How could a small protein grip a surface where greasy side chains lay among carboxylates and exposed backbone? Covering the first sheds water profitably, but covering the others carries a cost unless they receive polar partners. That was the problem posed by this site on BrxF, a P-loop-containing protein of the BREX-3 system from Bacteroidota.

The target sequence: MSTYSIQDIIQSTDRYKLYTLMCSQDELVDCISWLHAKKIHSINVGKELAAFIDGLDDFSYLNIDVFDYAKKLLDKHKAKINNTGNDLVAVYNLGILLEPALELNAAQLLKEFSKTAALIVIWENQSDIPDRLHWSTQQNNIFLDFTETPLKKLQYAI

The starting minibinder, 67 residues long: MTFEEVKERVVRLLEENGELELAERFKKYEEGKLPGLIRMKAAVNELVPNSKLRKELFELLEEYRKQ

Predicted complex (target, then binder):
């Protein structure tokens, strides 16, 4: 099982630059802080998208509006480290992307983004099912499916 | 259980756990227009991931949806 460093990510030429940082819920703040010390922004997707939805005054285009906002959010926060290599951004609290009412193909959204920038998925779930990310607060059998594009494991120093 | 009943229960849980701002937002949600169930389920995602409160709220909202 290969692990990757932040420097590997910066220099990666992979088509999909999709990585996971595995941490328990108790470690989440430390993981975010570790990434922040390396100048990598971590997006609380659940908080950002929920606030966006709460501000909408029309749900007729809910799917499209949320999809577009999620892309905007990722693009807004991606950045290069020392102006070199790939843009990087991290995401956590992804369960909202699985809400049935949003009708999102969330795994595809993240995979497509990872073609143009490196995406680090902080996985704060207790599940040990590889490449199928599930948040225990979501319905059973609903997960982000990365089996066709396996997540590359980011080395968490120390 | 009616929408107003589930809303009262989720608001109470939020207040008991110190989530006062979110509780005030939930009080304003309505069943049909900008459906309150969707708004509440989305807003629960603002809470700490995998917390006990978050699990309890989702369970309650799912119980309402299934009836």
């Amino acid at each position: 099982m290969s692990t990757y460093s932040i420097q590997d990510i910066i220099q990666s030429t992979d088509r999909y630059k999709l990585y996971t940082l595995m941490c328990s819920q108790d470690e989440l703040v430390d993981c975010i802080s570790w990434l922040h010390a390396k100048k990598i922004h971590s997006i609380n997707v659940g908080k950002e998208l929920a606030a966006f939805i709460d501000g909408l005054d029309d749900f007729s285009y809910l799917n499209i509006d949320v999809f577009d906002y999620a892309k905007k959010l990722l693009d807004k926060h991606k950045a290069k480290i020392n102006n070199t290599g790939n843009d990087l951004v991290a995401v956590y609290n992804l369960g909202i992307l699985l809400e049935p009412a949003l009708e999102l193909n969330a795994a595809q959204l993240l995979k497509e983004f990872s073609k143009t920038a490196a995406l680090i998925v902080i996985w704060e779930n207790q599940s040990d099912i590889p490449d199928r990310l599930h948040w225990s607060t979501q319905q059973n059998n609903i997960f982000l499916d990365f089996t066709e594009t396996p997540l590359k494991k980011l080395q968490y120093a120390i | 259980m009616t929408f107003e009943e589930v809303k009262e229960r989720v608001v109470r849980l939020l207040e008991e756990n110190g989530e006062l701002e979110l509780a005030e937002r939930f009080k304003k949600y309505e069943e049909g227009k900008l459906p309150g169930l969707i708004r509440m389920k989305a807003a629960v995602n603002e809470l700490v991931p995998n917390s006990k409160l978050r699990k309890e709220l989702f369970e309650l909202l799912e119980e309402y949806r299934k009836q």

Every structure here, and every verdict on whether binding rose, fell or held, came from computation rather than measurement.

The binder's third helix supplied much of the starting interface, running from the target's Asp54 and Phe59 to its Asn93 and Ile96. A loop and the fourth helix continued toward the target's Thr137.

## Mutant 1: positions 39, 45, 50 and 58

When the binder received glutamine in place of Arg39, aspartate in place of Asn45, leucine in place of Asn50 and aspartate in place of Phe58, binding was predicted to weaken sharply. Gln39 lost arginine's salt bridge and hydrogen bond with target Asp54, and Leu50 traded a hydrogen bond to target Ser136 for packing nearby. Both aspartates brought negative charge toward an already acidic region. Any of these could have contributed, and the starting design remained the incumbent, our best so far.

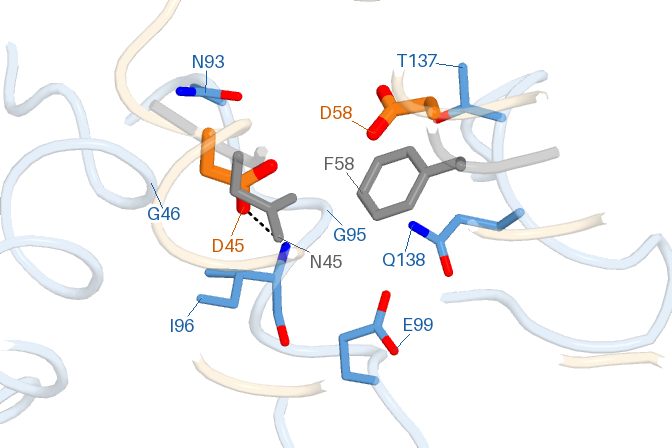
Aspartate in place of Asn45 and Phe58 near target Asn93, Ile96 and Thr137, with old side chains gray, new ones orange and target residues blue. Here and below, any dashes link polar atoms that lie close in one sampled model; the discussion ignores those that don't recur across predictions.

## Mutant 2: position 38

Should the binder carry threonine in place of Ile38, the prediction ran, its affinity would fall steeply. From the third helix, isoleucine had rested against target Phe59 and Ala101. Threonine is smaller and more polar, probably a poor match for that greasy patch, although the mutant could not be placed reliably enough to show its contacts.

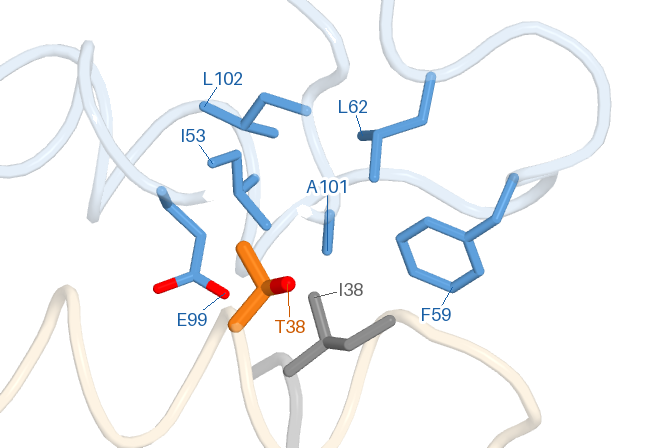
Threonine in place of Ile38, near target Phe59, Leu62 and Ala101.

## Mutant 3: position 42

Predicted affinity for the mutant with phenylalanine in place of Ala42 went far down. One helical turn beyond Ile38, the alanine's methyl group had sat against target Ile53. No trustworthy complex emerged, so we could only infer that a ring was too bulky there.

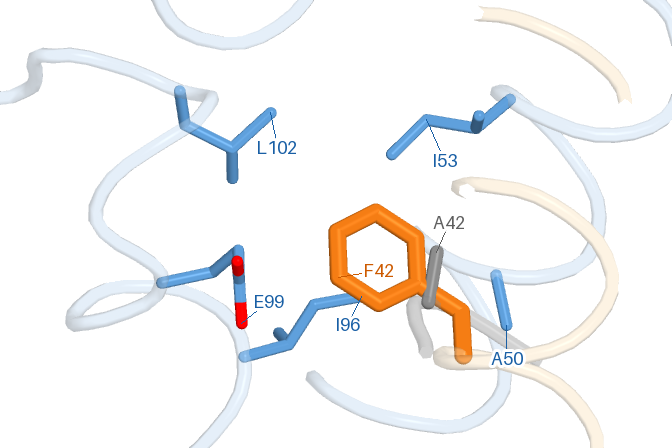
Phenylalanine in place of Ala42, near target Ala50, Ile53 and Ile96.

## Mutant 4: position 65

When isoleucine was put in place of Arg65, binding was expected to persist about unchanged. Neither side chain at this fourth-helix position kept in touch with the target, which probably explained the indifference. The starting design stayed.

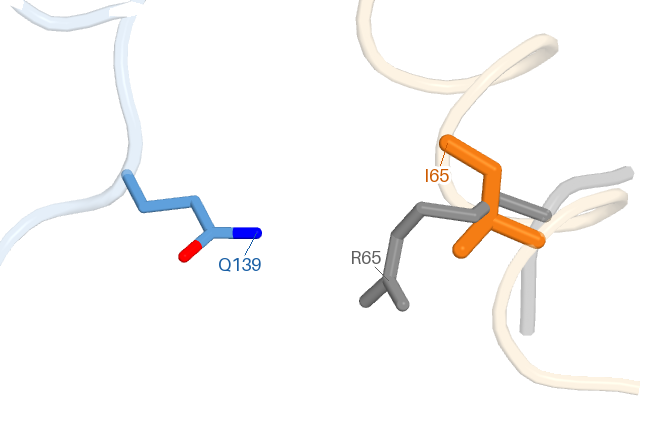
Isoleucine in place of Arg65, shown with target Gln139.

## Mutant 5: position 45

Should the binder carry histidine in place of Asn45, its computed affinity would rise. Near the end of the third helix, asparagine had touched target Gly46 and Ile96, hydrogen-bonded to the Ile96 backbone, and bonded through its own backbone to target Asn93. Histidine kept all of this, added packing against target Gly95 and Glu99, and hydrogen-bonded to Glu99, although the binder's Lys41 lost its salt bridge there. A flat, polar ring apparently suited a surface of glycines edged by a carboxylate. This mutant became the incumbent.

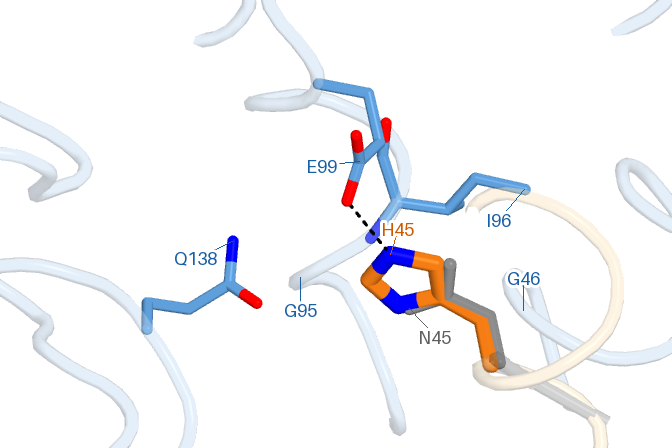
Histidine in place of Asn45, near target Gly46, Gly95, Ile96 and Glu99.

## Mutant 6: positions 34, 38, 50 and 58

Predicted affinity for the mutant with isoleucine in place of Leu34, phenylalanine in place of Ile38, leucine in place of Asn50 and glutamate in place of Phe58 went down. Phe38 reached more of the target, including Ile53, Leu62 and Leu102, and Glu58 gained a hydrogen bond to target Thr137. But Leu50 gave up a bond to the backbone of target Glu124, and the binder's Arg39 lost its salt bridge. Those polar losses may have outweighed the extra packing.

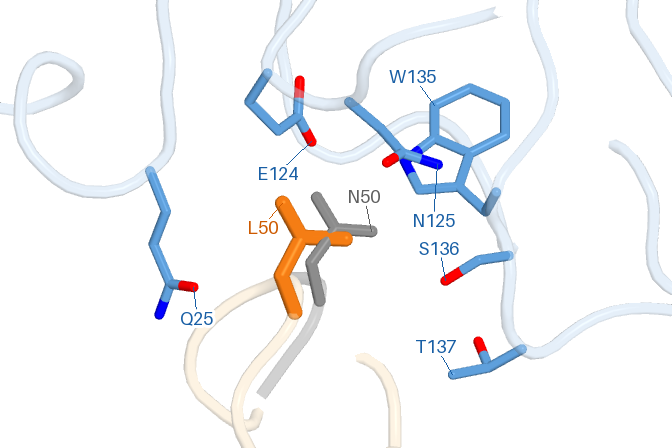
Leucine in place of Asn50, near target Gln25, Glu124 and Asn125.

## Mutant 7: positions 45 and 49

When the binder took phenylalanine in place of His45 and glutamate in place of Pro49, modelled binding weakened greatly. Phenylalanine's ring could not make histidine's hydrogen bonds to target Ile96 and Glu99. In the loop, Glu49 abandoned proline's contacts with target Asn93 and Glu124, perhaps repelled by the latter. The two effects could not be separated.

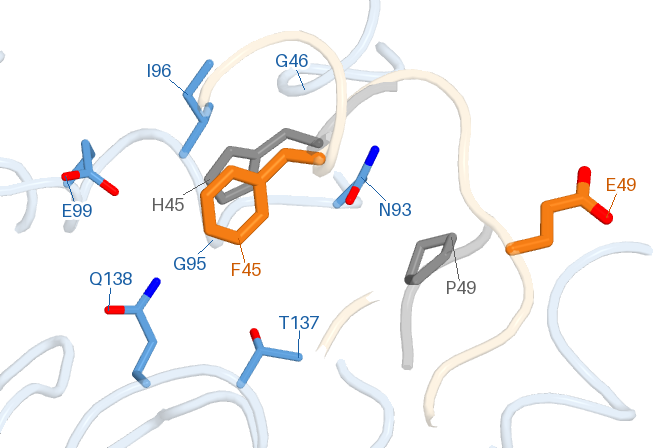
Phenylalanine in place of His45 and glutamate in place of Pro49, with target Asn93, Ile96 and Glu99.

## Mutant 8: positions 38 and 51

Should the binder carry alanine in place of Ile38 and tyrosine in place of Ser51, its expected affinity would drop a long way. Ala38 lost target Phe59 and only grazed Ala101, echoing the earlier trouble with a smaller side chain. Tyr51, in the fourth helix, reached target Gln25, but the preceding loop lost several contacts, so either substitution could have mattered.

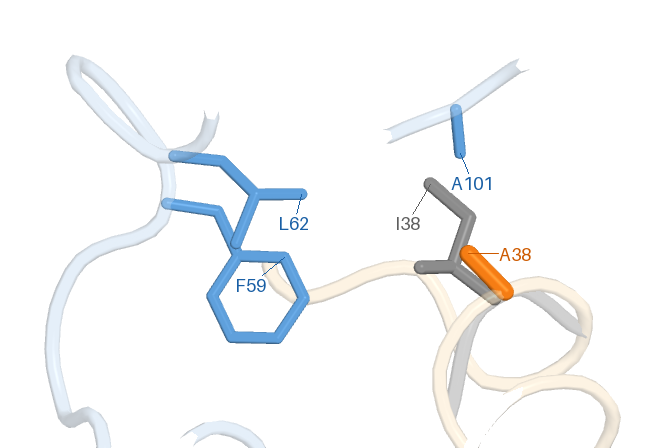
Alanine in place of Ile38, near target Phe59, Leu62 and Ala101.

## Mutant 9: positions 35 and 49

Predicted affinity for the mutant with glutamine in place of Pro35 and phenylalanine in place of Pro49 went up. Gln35 lay against target Phe59, as proline had. Phe49 exchanged the target's polar Asn93 and Glu124 for Leu28 and Val29, plausibly good company for a hydrophobic ring. Elsewhere, the binder's Ile38 reached target Leu62, while its Arg25 lost a salt bridge to target Asp54. Neither substitution was tested alone, and both joined His45 in the incumbent.

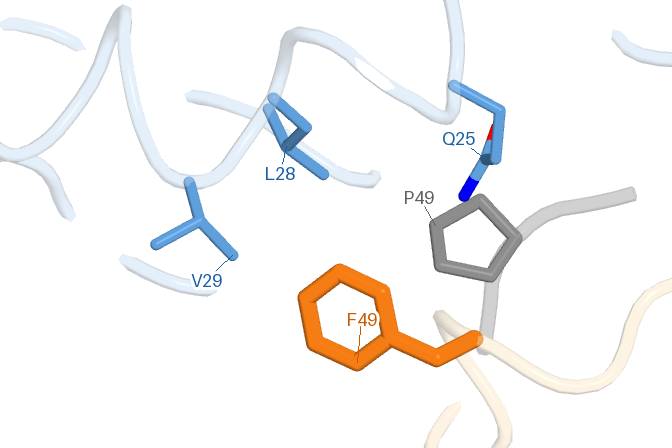
Phenylalanine in place of Pro49 near target Leu28 and Val29, with the old binder laid onto the new pose.

## Mutant 10: position 29

When tryptophan stood in place of Tyr29, binding was predicted to weaken. Both rings at this loop position touched and hydrogen-bonded to target Asp54, and the mutant even gained polar contacts elsewhere. The contacts did not explain this result.

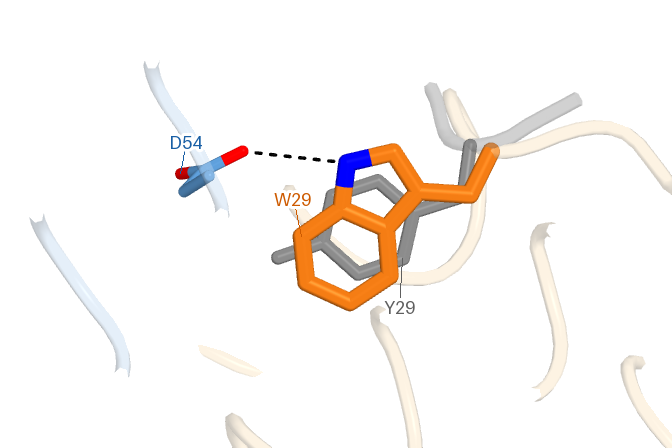
Tryptophan in place of Tyr29, beside target Asp54.

## Mutant 11: positions 39, 41, 48 and 54

Should the binder carry lysine in place of Arg39, arginine in place of Lys41, phenylalanine in place of Val48 and methionine in place of Arg54, its modelled affinity would rise. Lys39 preserved the hydrogen bonds to the backbone of target Asp54 and Leu56 and added contact with Ile53. Arg41 kept the salt bridge to target Glu99, and Met54 still leaned on target Thr137.

In the loop, valine had touched target Asn93 and made a backbone hydrogen bond to target Gln25. Phe48 lost that bond but spread across the target's Leu28, Tyr92, Asn93 and Glu124. Broader coverage may have helped, though no single substitution could claim the credit. All four passed into the incumbent.

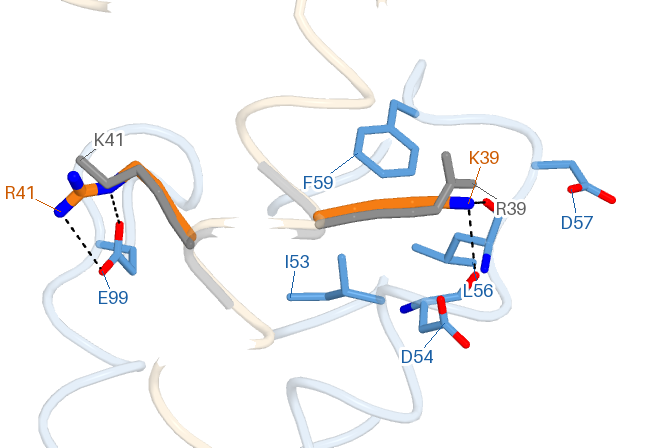
Lysine in place of Arg39 and arginine in place of Lys41, with target Asp54, Leu56, Phe59 and Glu99.

## Mutant 12: positions 25, 45, 48 and 62

Predicted affinity for the mutant with glutamine in place of Arg25, glutamine in place of His45, tryptophan in place of Phe48 and methionine in place of Glu62 plunged. Arg25's salt bridge to target Asp54, His45's hydrogen bonds and Phe48's packing were all at stake, whereas Glu62 had scarcely reached the target. Without a dependable model of the complex, the cause stayed open.

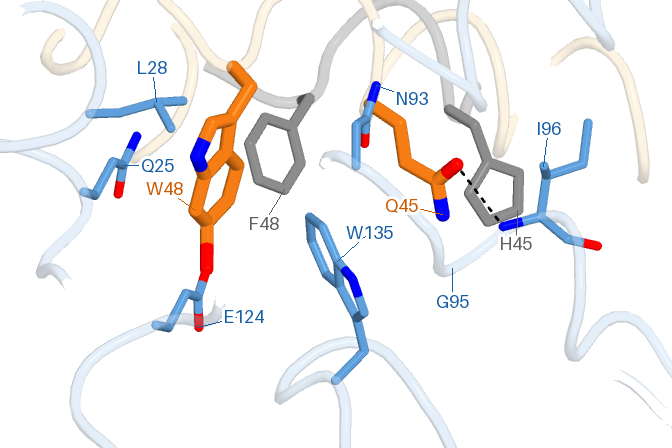
Glutamine in place of His45 and tryptophan in place of Phe48, with target Leu28, Asn93 and Ile96.

## Mutant 13: positions 43 and 55

When the binder received tryptophan in place of Ala43 and glutamine in place of Lys55, binding was expected to weaken. Alanine had only brushed target Ala50, while tryptophan covered Ala50, Ala51 and Asp54 and hydrogen-bonded to the last. Yet the binder's Lys39, Ala42 and His45 each lost a contact, as though the bulk had nudged the third helix. Gln55 also let go of target Thr137.

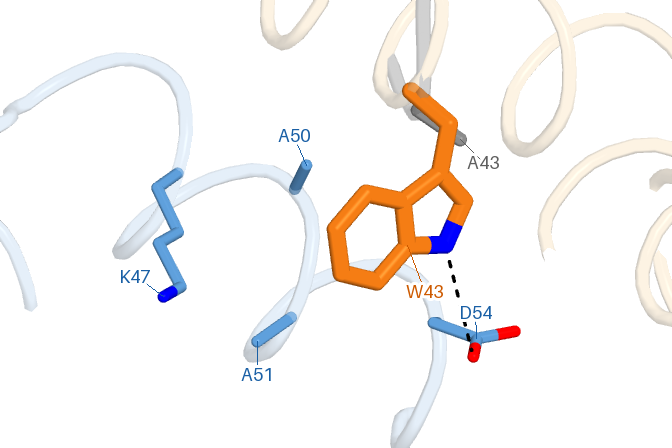
Tryptophan in place of Ala43, near target Ala50, Ala51 and Asp54.

## Mutant 14: position 48

Should the binder carry histidine in place of Phe48, its computed affinity would hold roughly steady. Histidine stayed against target Tyr92 and Asn93, lost Leu28, and formed hydrogen bonds to Asn93 and Glu124. Polar bonds seemed to repay the lost packing, and the incumbent kept phenylalanine.

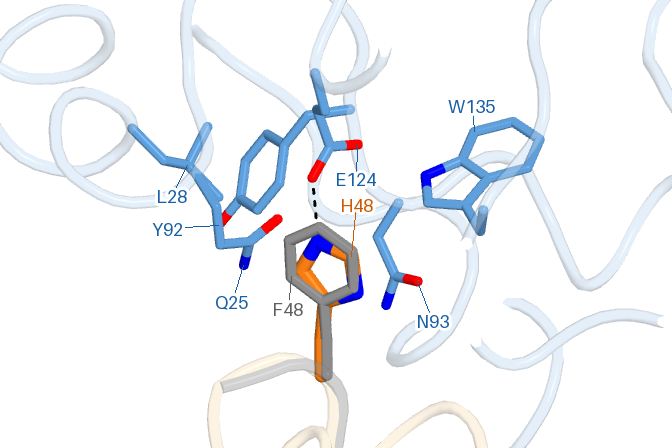
Histidine in place of Phe48, near target Leu28, Tyr92, Asn93 and Glu124.

## Mutant 15: positions 39 and 45

Predicted affinity for the mutant with glutamine in place of Lys39 and aspartate in place of His45 went down sharply. Gln39 retained only target Phe59, losing both hydrogen bonds to the target's backbone. Asp45 lost contact with target Gly95 and Glu99, and like charges probably made Glu99 an unwelcome neighbour. Both residues had also appeared in the first mutant, but never singly.

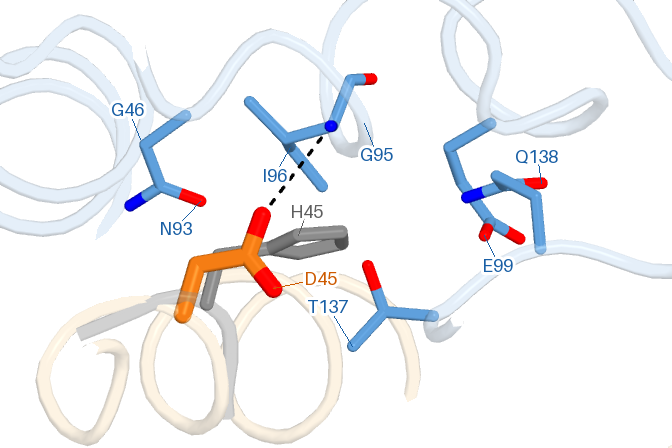
Aspartate in place of His45, near target Gly46, Ile96 and Glu99.

## Mutant 16: position 39

When alanine was put in place of Lys39, modelled binding weakened severely. The hydrogen bonds to the backbone of target Asp54 and Leu56 vanished, and only a glancing contact with Phe59 survived. Here position 39 was tested alone. Its value probably lay in a long hydrocarbon stem for packing and a positive tip for backbone carbonyls, features that lysine shares with arginine.

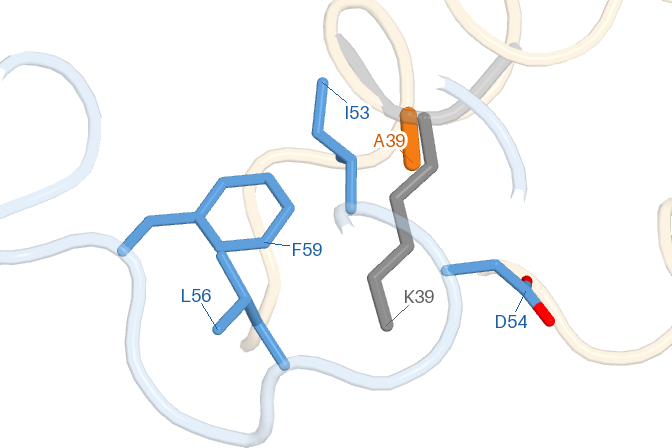
Alanine in place of Lys39, near target Ile53, Asp54, Leu56 and Phe59.

## Mutant 17: positions 29 and 55

Should the binder carry phenylalanine in place of Tyr29 and leucine in place of Lys55, its predicted affinity would stay about level. Phe29 lost the hydrogen bond to target Asp54 but still lay against it, and Leu55 maintained contact with target Thr137. Neither the hydroxyl nor the charge seemed essential, and the incumbent stood.

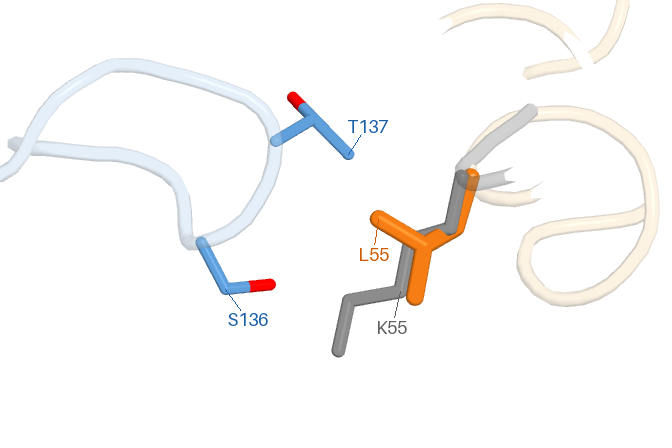
Leucine in place of Lys55, near target Ser136 and Thr137.

## Mutant 18: positions 41 and 58

Predicted affinity for the mutant with leucine in place of Arg41 and glutamine in place of Phe58 fell heavily. Leucine could not form the salt bridge to target Glu99, and the binder's His45 stopped packing against that residue too. Gln58 merely skimmed target Thr137, where the ring had rested. Either loss, or both, might have been responsible.

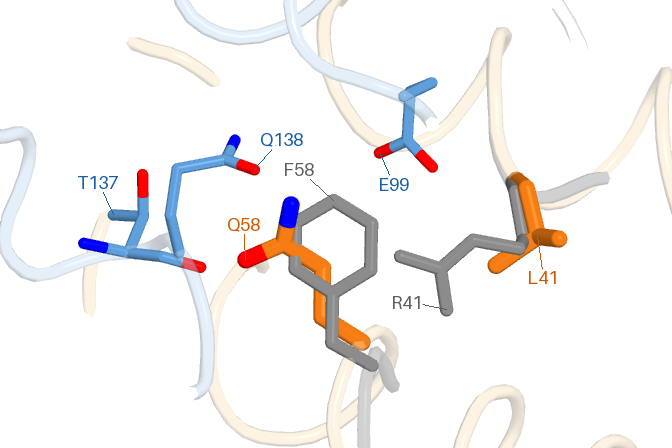
Leucine in place of Arg41 and glutamine in place of Phe58, with target Glu99, Thr137 and Gln138.

## The design and its target

The best design overall was the eleventh mutant, predicted to bind far better than the start, with a confidently modelled interface. It carried the new residues Gln35, Lys39, Arg41, His45, Phe48, Phe49 and Met54.

Its sequence: MTFEEVKERVVRLLEENGELELAERFKKYEEGKLQGLIKMRAAVHELFFNSKLMKELFELLEEYRKQ

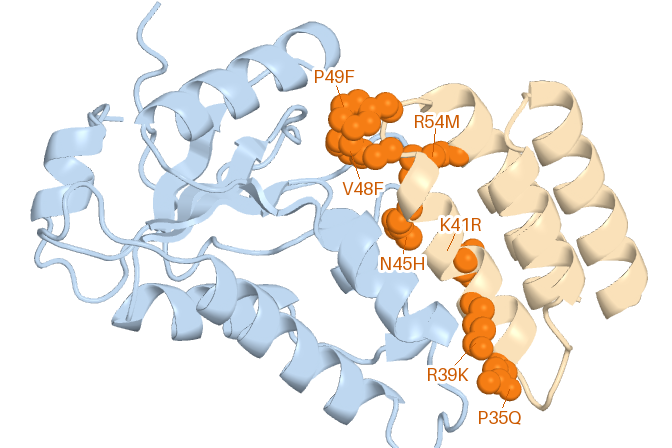
The final complex, with the target pale blue, the binder pale orange and side chains that differ from the start as orange spheres.

So what did this target want? The predictions put most weight on the binder's third helix. They favored hydrophobic isoleucine at 38 against target Phe59 and Ala101, a long positive side chain at 39 reaching the backbone of target Asp54 and Leu56, and a small residue at 42 against target Ile53. At 45 they favored histidine, which both packed and hydrogen-bonded beside target Ile96 and Glu99.

On the weaker evidence of combined substitutions, they also favored a positive charge at binder position 41 facing target Glu99, rings at 48 and 49 near target Tyr92 and Leu28, and phenylalanine at 58 against target Thr137. Histidine served about as well as phenylalanine at 48.

The predictions argued against shrinking the binder's residues 38 or 39, or putting a bulky ring at 42 or tryptophan at 29. More tentatively, they warned against tryptophan at 43 and new carboxylates at 45, 49 or 58.